Scientist: The target is a spore coat protein from Rhodospirillaceae: MKSGIIVFARLNSMRLPRKALIKIAGIRLIDRVLNRVQKAEGASITVVATTDTSLDDQLVEYLEGRDVYIYRGSGSDVALRAACCAKFHNLDCFVRISGDSPFIDSDLITRALLKYKTGSFDLVTNVFPRTFPRGVSVEVIKTQAIQRLLELTQQEFYTEHVTPYFYDNSDKFSIKNIFSNNVAFREANLAVDTPTDLKRINWILETFGEGLDLSLLAEKSNLWNSEQCD

The starting design is an 88-residue minibinder: GLSEEEIEQQFDLFQENFKGVVKVYLEGKRKGLSLEETEALADKAIDKFIEENKDKILMSKEEFKKLMLEIVKMLKDYLLDIMNSPNQ

Co-folded model of the target and the binder:
Amino acid sequence: MKSGIIVFARLNSMRLPRKALIKIAGIRLIDRVLNRVQKAEGASITVVATTDTSLDDQLVEYLEGRDVYIYRGSGSDVALRAACCAKFHNLDCFVRISGDSPFIDSDLITRALLKYKTGSFDLVTNVFPRTFPRGVSVEVIKTQAIQRLLELTQQEFYTEHVTPYFYDNSDKFSIKNIFSNNVAFREANLAVDTPTDLKRINWILETFGEGLDLSLLAEKSNLWNSEQCD
Amino acid sequence: GLSEEEIEQQFDLFQENFKGVVKVYLEGKRKGLSLEETEALADKAIDKFIEENKDKILMSKEEFKKLMLEIVKMLKDYLLDIMNSPNQ
Repeated sequence: MKSGIIVFARLNSMRLPRKALIKIAGIRLIDRVLNRVQKAEGASITVVATTDTSLDDQLVEYLEGRDVYIYRGSGSDVALRAACCAKFHNLDCFVRISGDSPFIDSDLITRALLKYKTGSFDLVTNVFPRTFPRGVSVEVIKTQAIQRLLELTQQEFYTEHVTPYFYDNSDKFSIKNIFSNNVAFREANLAVDTPTDLKRINWILETFGEGLDLSLLAEKSNLWNSEQCD
Repeated sequence: GLSEEEIEQQFDLFQENFKGVVKVYLEGKRKGLSLEETEALADKAIDKFIEENKDKILMSKEEFKKLMLEIVKMLKDYLLDIMNSPNQ
């Protein structure tokens, strides 16, 4: 069984232009994601999957200096890009990771891959239901399951966002969820999608440094939210 | 306390119950039910699941339901997106 981590990133973002290359406390978002995912165990390779449009040439050029594979595919059909990337690298499964997750947790990736290997799952996830902070989503997808998804739907919502198809059709797929019992995680948001998210994440890193574990990160995210409601 | 395996089994039950809630919301949207009507049906589905699986649940019925309702509350945006999506 060959598995890989696929980080999905592109420069076209309406709310944060060039988001993958924006610096957060001096380190680019894509580098923060890659530095963390490459610490995970159980995957043979790390791939950045981006678009084949010229807009993403700058991302590809930036990444050429890193120890990652780069895959370029469909600009609009993310499910197709994922399936083709997995096929190109002969992956039996892959971990779908968002390029907007600067605090992605390598232990969660490792746990998800280990859980995947314990059974015959189409998907191992931590978002169905979500009991971890937003921004630390981990989804291990069987390559055959995403191929099946592409046979079953042409709807743009599902081909763009991918895993909602599995969740909306959970009687057709074998889905295993990973839970946390830490209540502080449930309100926390560690993703970077809006300028407010960027301010919050910068504040956490600049105020408390680089070494906070997931529990402390969630605590600081919650603190930010309570102070902003004043 | 519960062993690690017993905790995992309880988490599997929460996931199965949640899959049932998602199906209620999908059906509520398809039938044109209001959010309030759909929420009432989801609550009944939670109760039915608890009764059908009472021999596997290793905590009180009341505590299991409380935790399940907290999960539903945390995922309210996802469930509302189901109700607000266009019909196909």

Where do they meet?

Colleague: Binder helices 1 and 3 lie against a target loop containing F128, P129 and R130. Helix 1 also reaches the target's strand from I175 to N177 and nearby F179, while helix 3 reaches its D168 and R186. All the structures and effects here are computed predictions, judged at the interface, rather than measurements.

Scientist: Tell me if the binder change F11N compromises binding.

Colleague: It doesn't; predicted binding is far stronger, and this becomes the working design. On helix 1, both phenylalanine and asparagine rest against target F179, so the contacts alone don't explain the gain. Possibly the aromatic ring is too bulky to sit comfortably there.

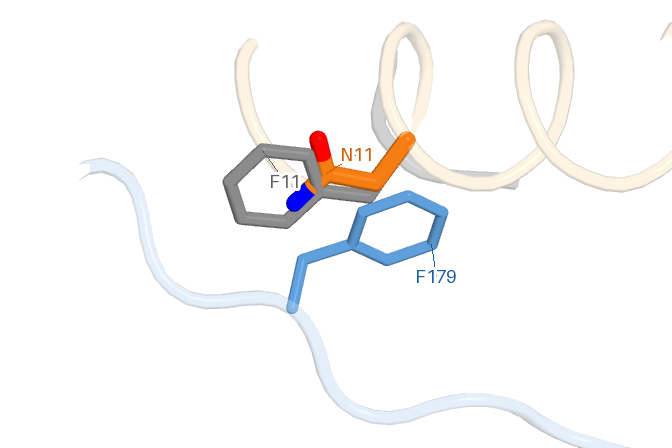
F11N beside target F179, with the old side chain gray, the new one orange and the target blue. Each close-up shows one of several predicted models, with close polar atoms joined by dashes; the text goes by what most predictions agree on, which may be fewer bonds.

Scientist: Does K19T compromise recognition of the target?

Colleague: Yes, predicted recognition is far worse. K19 on helix 1 lies against target F128 and S170, whereas the threonine candidate has no reliable pose. A short, branched side chain probably cannot replace lysine's long hydrocarbon stretch against the ring.

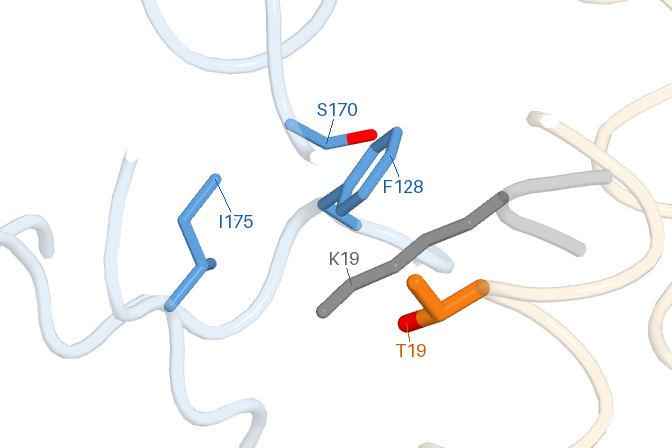
K19T with target F128, S170 and I175.

Scientist: Does E8W lose or gain affinity relative to the working design?

Colleague: It loses a great deal of predicted affinity. E8 on helix 1 forms salt bridges with target K115 and K176. Tryptophan removes the charge and adds bulk, either of which could hurt, but its placement is too uncertain to tell.

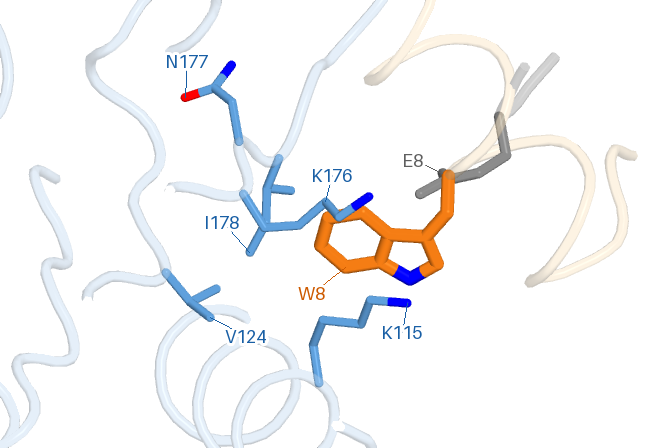
E8W with target K115, V124, K176, N177 and I178.

Scientist: Is L26K worth synthesizing if my goal is tighter binding?

Colleague: No, it is expected to bind worse. L26 on helix 1 touches target D168. Lysine keeps that contact and adds a hydrogen bond to the D168 backbone, but the binder shifts. The new bond may not repay the cost of that rearrangement.

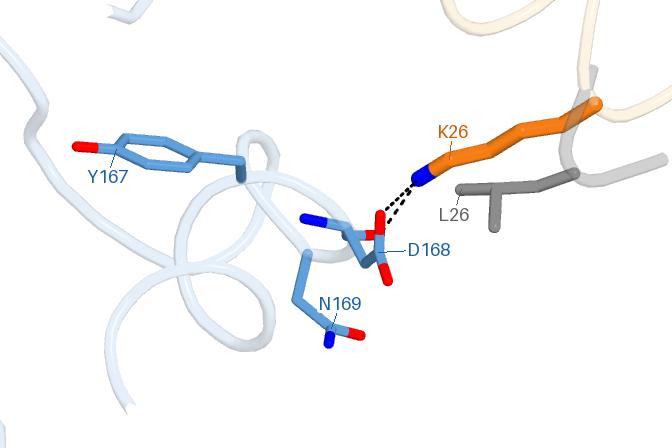
L26K with target Y167, D168 and N169.

Scientist: Tell me if D12Q together with E70Y compromises binding.

Colleague: Yes, modelled binding suffers badly. On helix 1, position 12 goes from a salt bridge with target K176 to a glancing contact. On helix 3, position 70 trades its salt bridge with target R186 for packing against R186 and E187, with hydrogen bonds to E187 and the R186 backbone. Salt bridges from binder E8 to target K115 and binder D77 to target R134 also vanish. Lost charge pairing is a plausible cause, but neither change can be blamed alone.

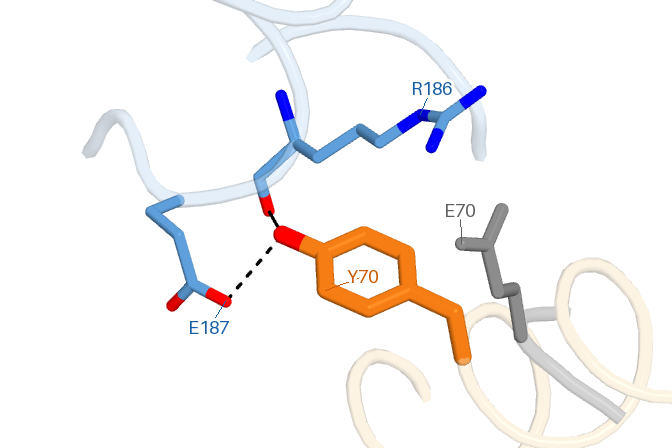
E70Y with target R186 and E187.

Scientist: Does D12N on its own compromise recognition?

Colleague: Yes, recognition is predicted to weaken. Asparagine is about the size of aspartate but neutral, so the salt bridge with target K176 becomes a hydrogen bond. That suggests the negative charge itself matters here.

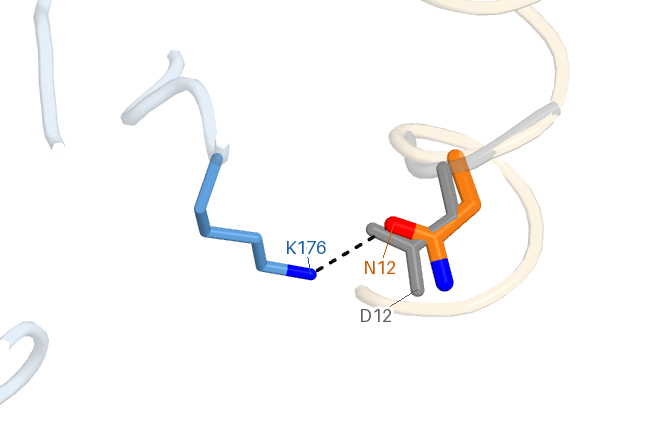
D12N with target K176.

Scientist: Does Q15F gain affinity or lose it?

Colleague: Predicted affinity falls sharply. Q15 on helix 1 hydrogen-bonds to the target backbone at F128, I175 and N177, and nestles against N177 and F179. A phenyl ring cannot make those bonds, which may be why no dependable pose emerges.

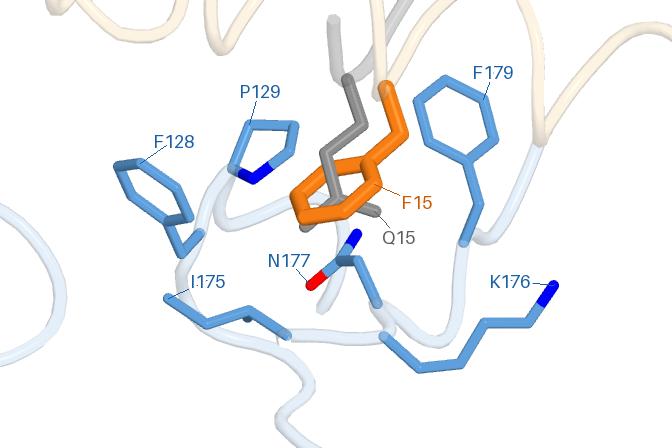
Q15F with target F128, P129, I175, K176, N177 and F179.

Scientist: Would Q15M be worth making for tighter binding?

Colleague: No, it is expected to bind far worse, and its position on the target is uncertain. Methionine has roughly glutamine's length and flexibility but lacks the amide, so filling the space is apparently not enough.

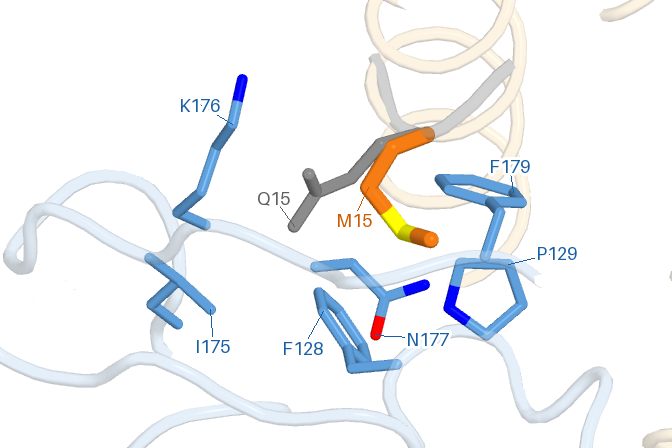
Q15M laid onto the earlier design's pose, with target F128, P129, I175, K176, N177 and F179.

Scientist: Tell me if combining Q15I and F18W compromises binding.

Colleague: Yes, computed binding is far weaker, with no trustworthy pose. Isoleucine removes the amide at 15, while tryptophan enlarges the helix 1 ring that sits against target F128 and P129. Losing the amide could account for it all, so F18W cannot be judged separately.

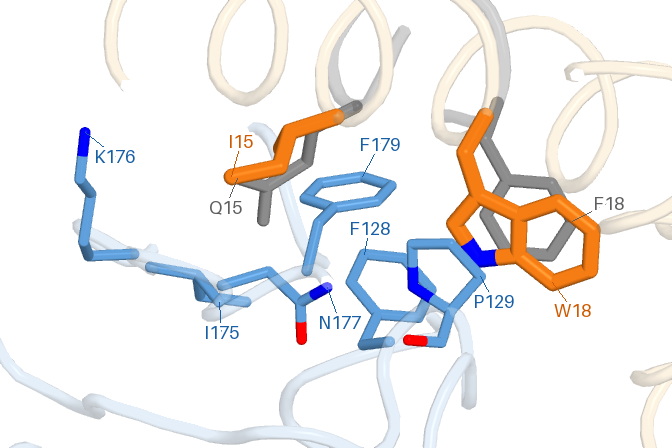
Q15I and F18W with target F128, P129, I175, K176, N177 and F179.

Scientist: Does Q15K compromise recognition of the target?

Colleague: Yes, severely in the prediction, and the binder cannot be placed with confidence. Lysine can donate hydrogen bonds, but glutamine's amide both donates and accepts them, which probably suits this stretch of target backbone better.

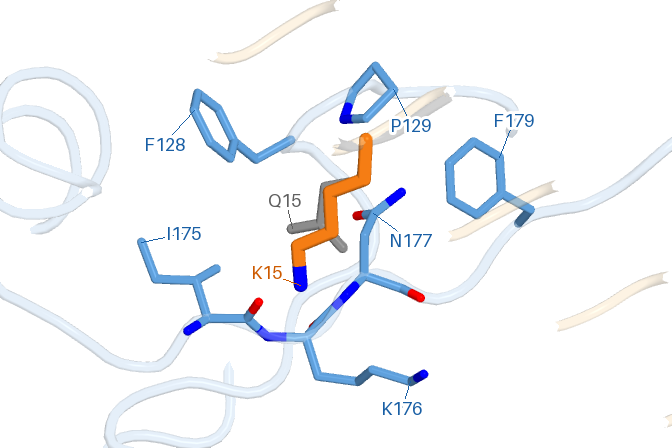
Q15K laid onto the earlier design's pose, with target F128, P129, I175, K176, N177 and F179.

Scientist: Which way does affinity move with Q15Y?

Colleague: It is predicted to drop steeply, again without a reliable pose. Tyrosine has a hydroxyl, but at the tip of a large, rigid ring it seems unable to reproduce glutamine's bonds to the target backbone.

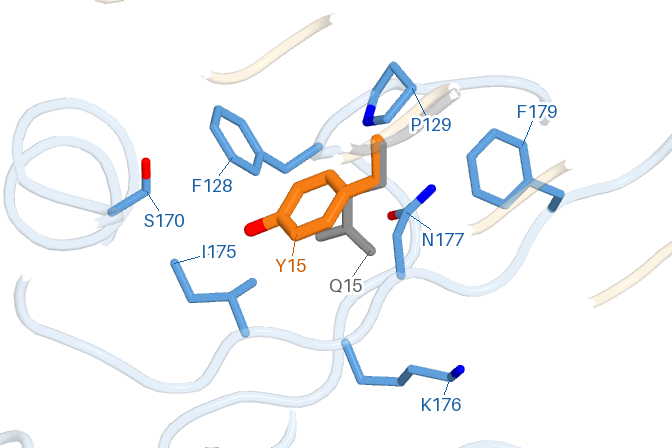
Q15Y laid onto the earlier design's pose, with target F128, P129, S170, I175, K176, N177 and F179.

Scientist: Is the candidate with Q9E and E16K worth synthesizing?

Colleague: Probably not; predicted binding looks unchanged. Neither helix 1 position makes a lasting contact with the target before or after, which may explain why their charges matter little. The working design still carries only F11N.

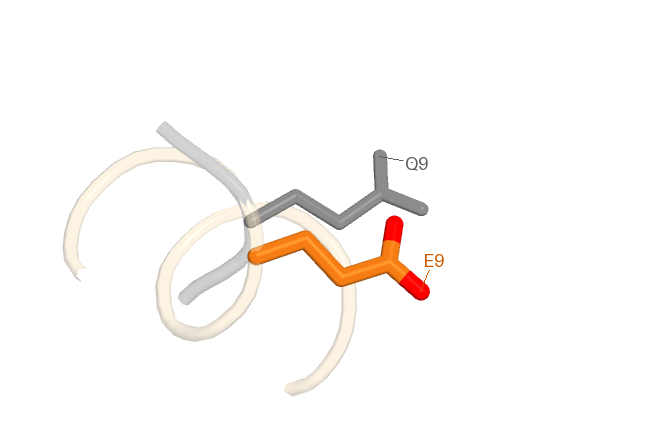
Q9E, with no target residue close enough to be drawn.

Scientist: Tell me if Y78M compromises binding.

Colleague: No, modelled binding is about the same, and the change is not kept. Y78 on helix 3 hydrogen-bonds to target D168, while methionine lies against target F128 and Y167 instead. Nonpolar packing may make up for the lost bond.

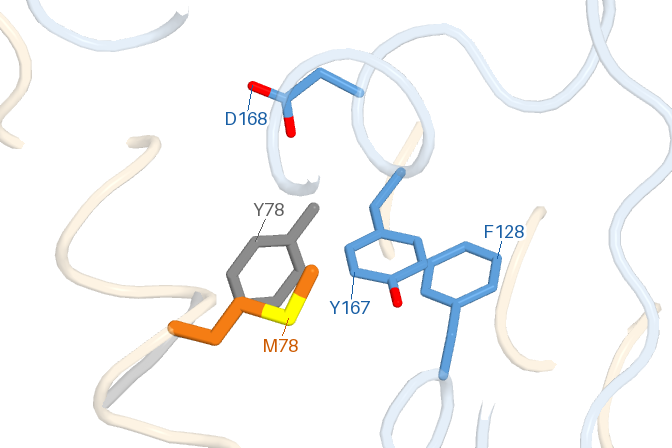
Y78M with target F128, Y167 and D168.

Scientist: Do L67R and M74Q together compromise recognition?

Colleague: No, predicted recognition improves, and both helix 3 changes join the working design. L67 has no consistent target contact, whereas arginine hydrogen-bonds to target N181 and the S180 backbone, though it sits near the like charge of R186. M74 leans on target R186, whereas glutamine lies against target R130 and bonds to its backbone. The binder shifts, and its D77 loses the salt bridge with target R134. The new hydrogen bonds plausibly outweigh those costs, but the credit belongs to the pair.

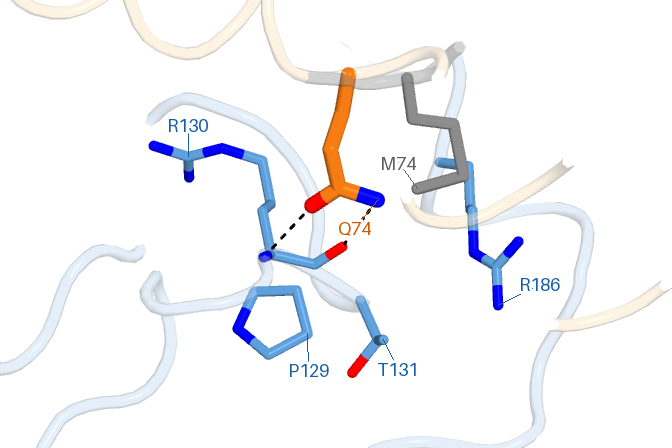
M74Q with target P129, R130, T131 and R186.

Scientist: Does L75N lose or gain affinity against that working design?

Colleague: It gains predicted affinity and is carried forward. L75 on helix 3 touches target P129 and R130 in the starting design, but has no stable contact by this point. Asparagine meets both and hydrogen-bonds to the R130 backbone. The pose shifts again: binder Q74 now touches target T131 and bonds to the F185 backbone, and binder D77 regains its salt bridge with target R134. A small amide seems to suit this loop's accessible backbone and help its neighbors settle.

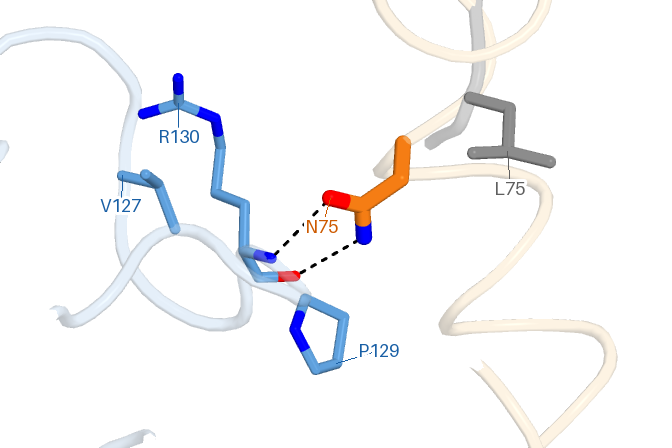
L75N with target V127, P129 and R130.

Scientist: Is N11L worth making if I want tighter binding?

Colleague: Probably not; computed binding is about the same, so N11 stays. Leucine rests against target F179 as asparagine does. Binder Q74 loses its bond to the target F185 backbone, and binder Q88 its contact with target Q155, at no evident cost. Position 11 apparently need not be polar.

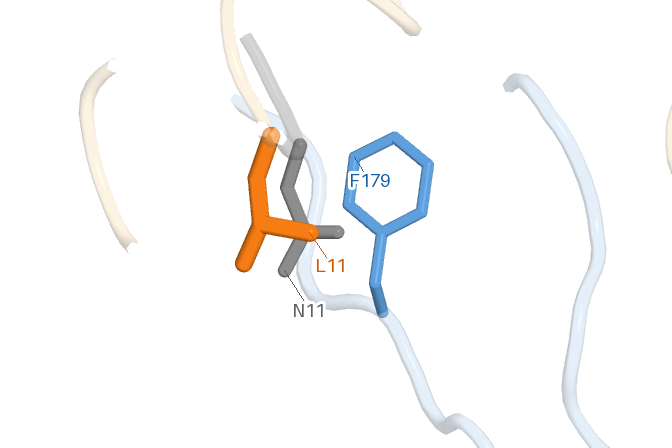
N11L with target F179.

Scientist: Tell me if N11D compromises binding.

Colleague: No, predicted binding is intact but no better, so N11 remains. Aspartate also touches target F179. With amide, aliphatic and acidic side chains faring alike, the gain from F11N probably comes from removing the large ring.

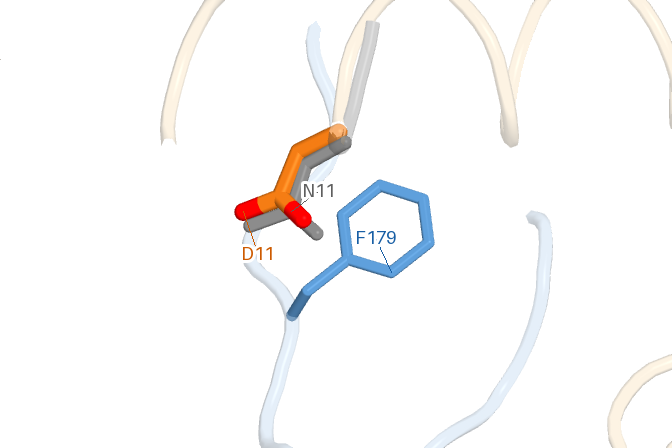
N11D with target F179.

Scientist: Does D77R compromise recognition of the target?

Colleague: No, modelled recognition is essentially unaffected, and D77 stays. This helix 3 aspartate forms a salt bridge with target R134, while arginine lies against R134 despite their like charges. Packing may offset the repulsion, or the bridge may contribute little; the contacts don't settle which.

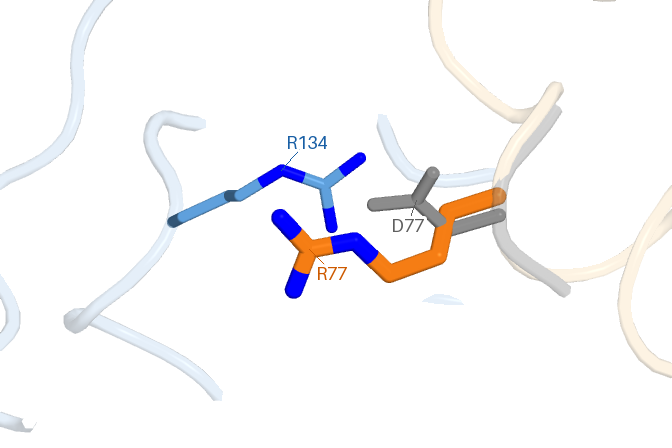
D77R with target R134.

Scientist: Which design is best overall?

Colleague: The one carrying F11N, L67R, M74Q and L75N. It is predicted to bind far better than the start, with a confidently modelled interface: GLSEEEIEQQNDLFQENFKGVVKVYLEGKRKGLSLEETEALADKAIDKFIEENKDKILMSKEEFKKRMLEIVKQNKDYLLDIMNSPNQ

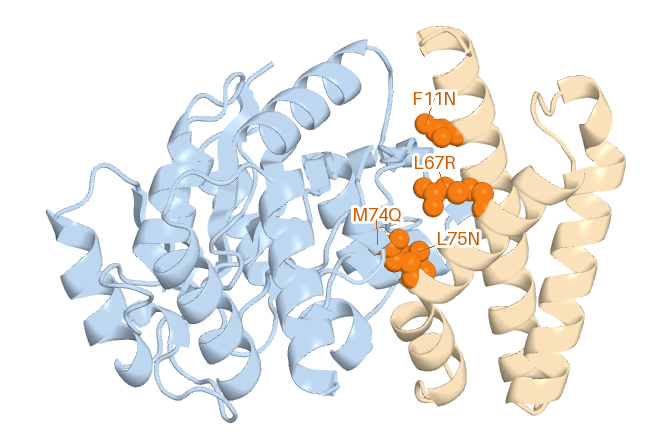
The whole final complex, with the target pale blue, the binder pale orange and side chains that differ from the start as orange spheres.

Scientist: What does this target want from a binder?

Colleague: The predictions favor side chains that hydrogen-bond to its backbone. On helix 1 that means glutamine at 15, where every replacement tried fares far worse. On helix 3 it means asparagine at 75, along with R67 and Q74, which are supported only as a pair. They also favor acidic residues at binder positions 8 and 12, facing the target's lysines, and lysine over threonine at 19, against target F128.

Binder F14, F18, V22 and I71 supply nonpolar packing around target F128, P129 and F179, and binder E70 pairs with target R186, though none is tested alone. Binder positions 9, 16, 77 and 78 tolerate the changes tried, and 11 accepts a modestly sized side chain, polar or not. The predictions argue against phenylalanine at 11, lysine at 26, removing the charge at 8 or 12, and giving up the amide at 15.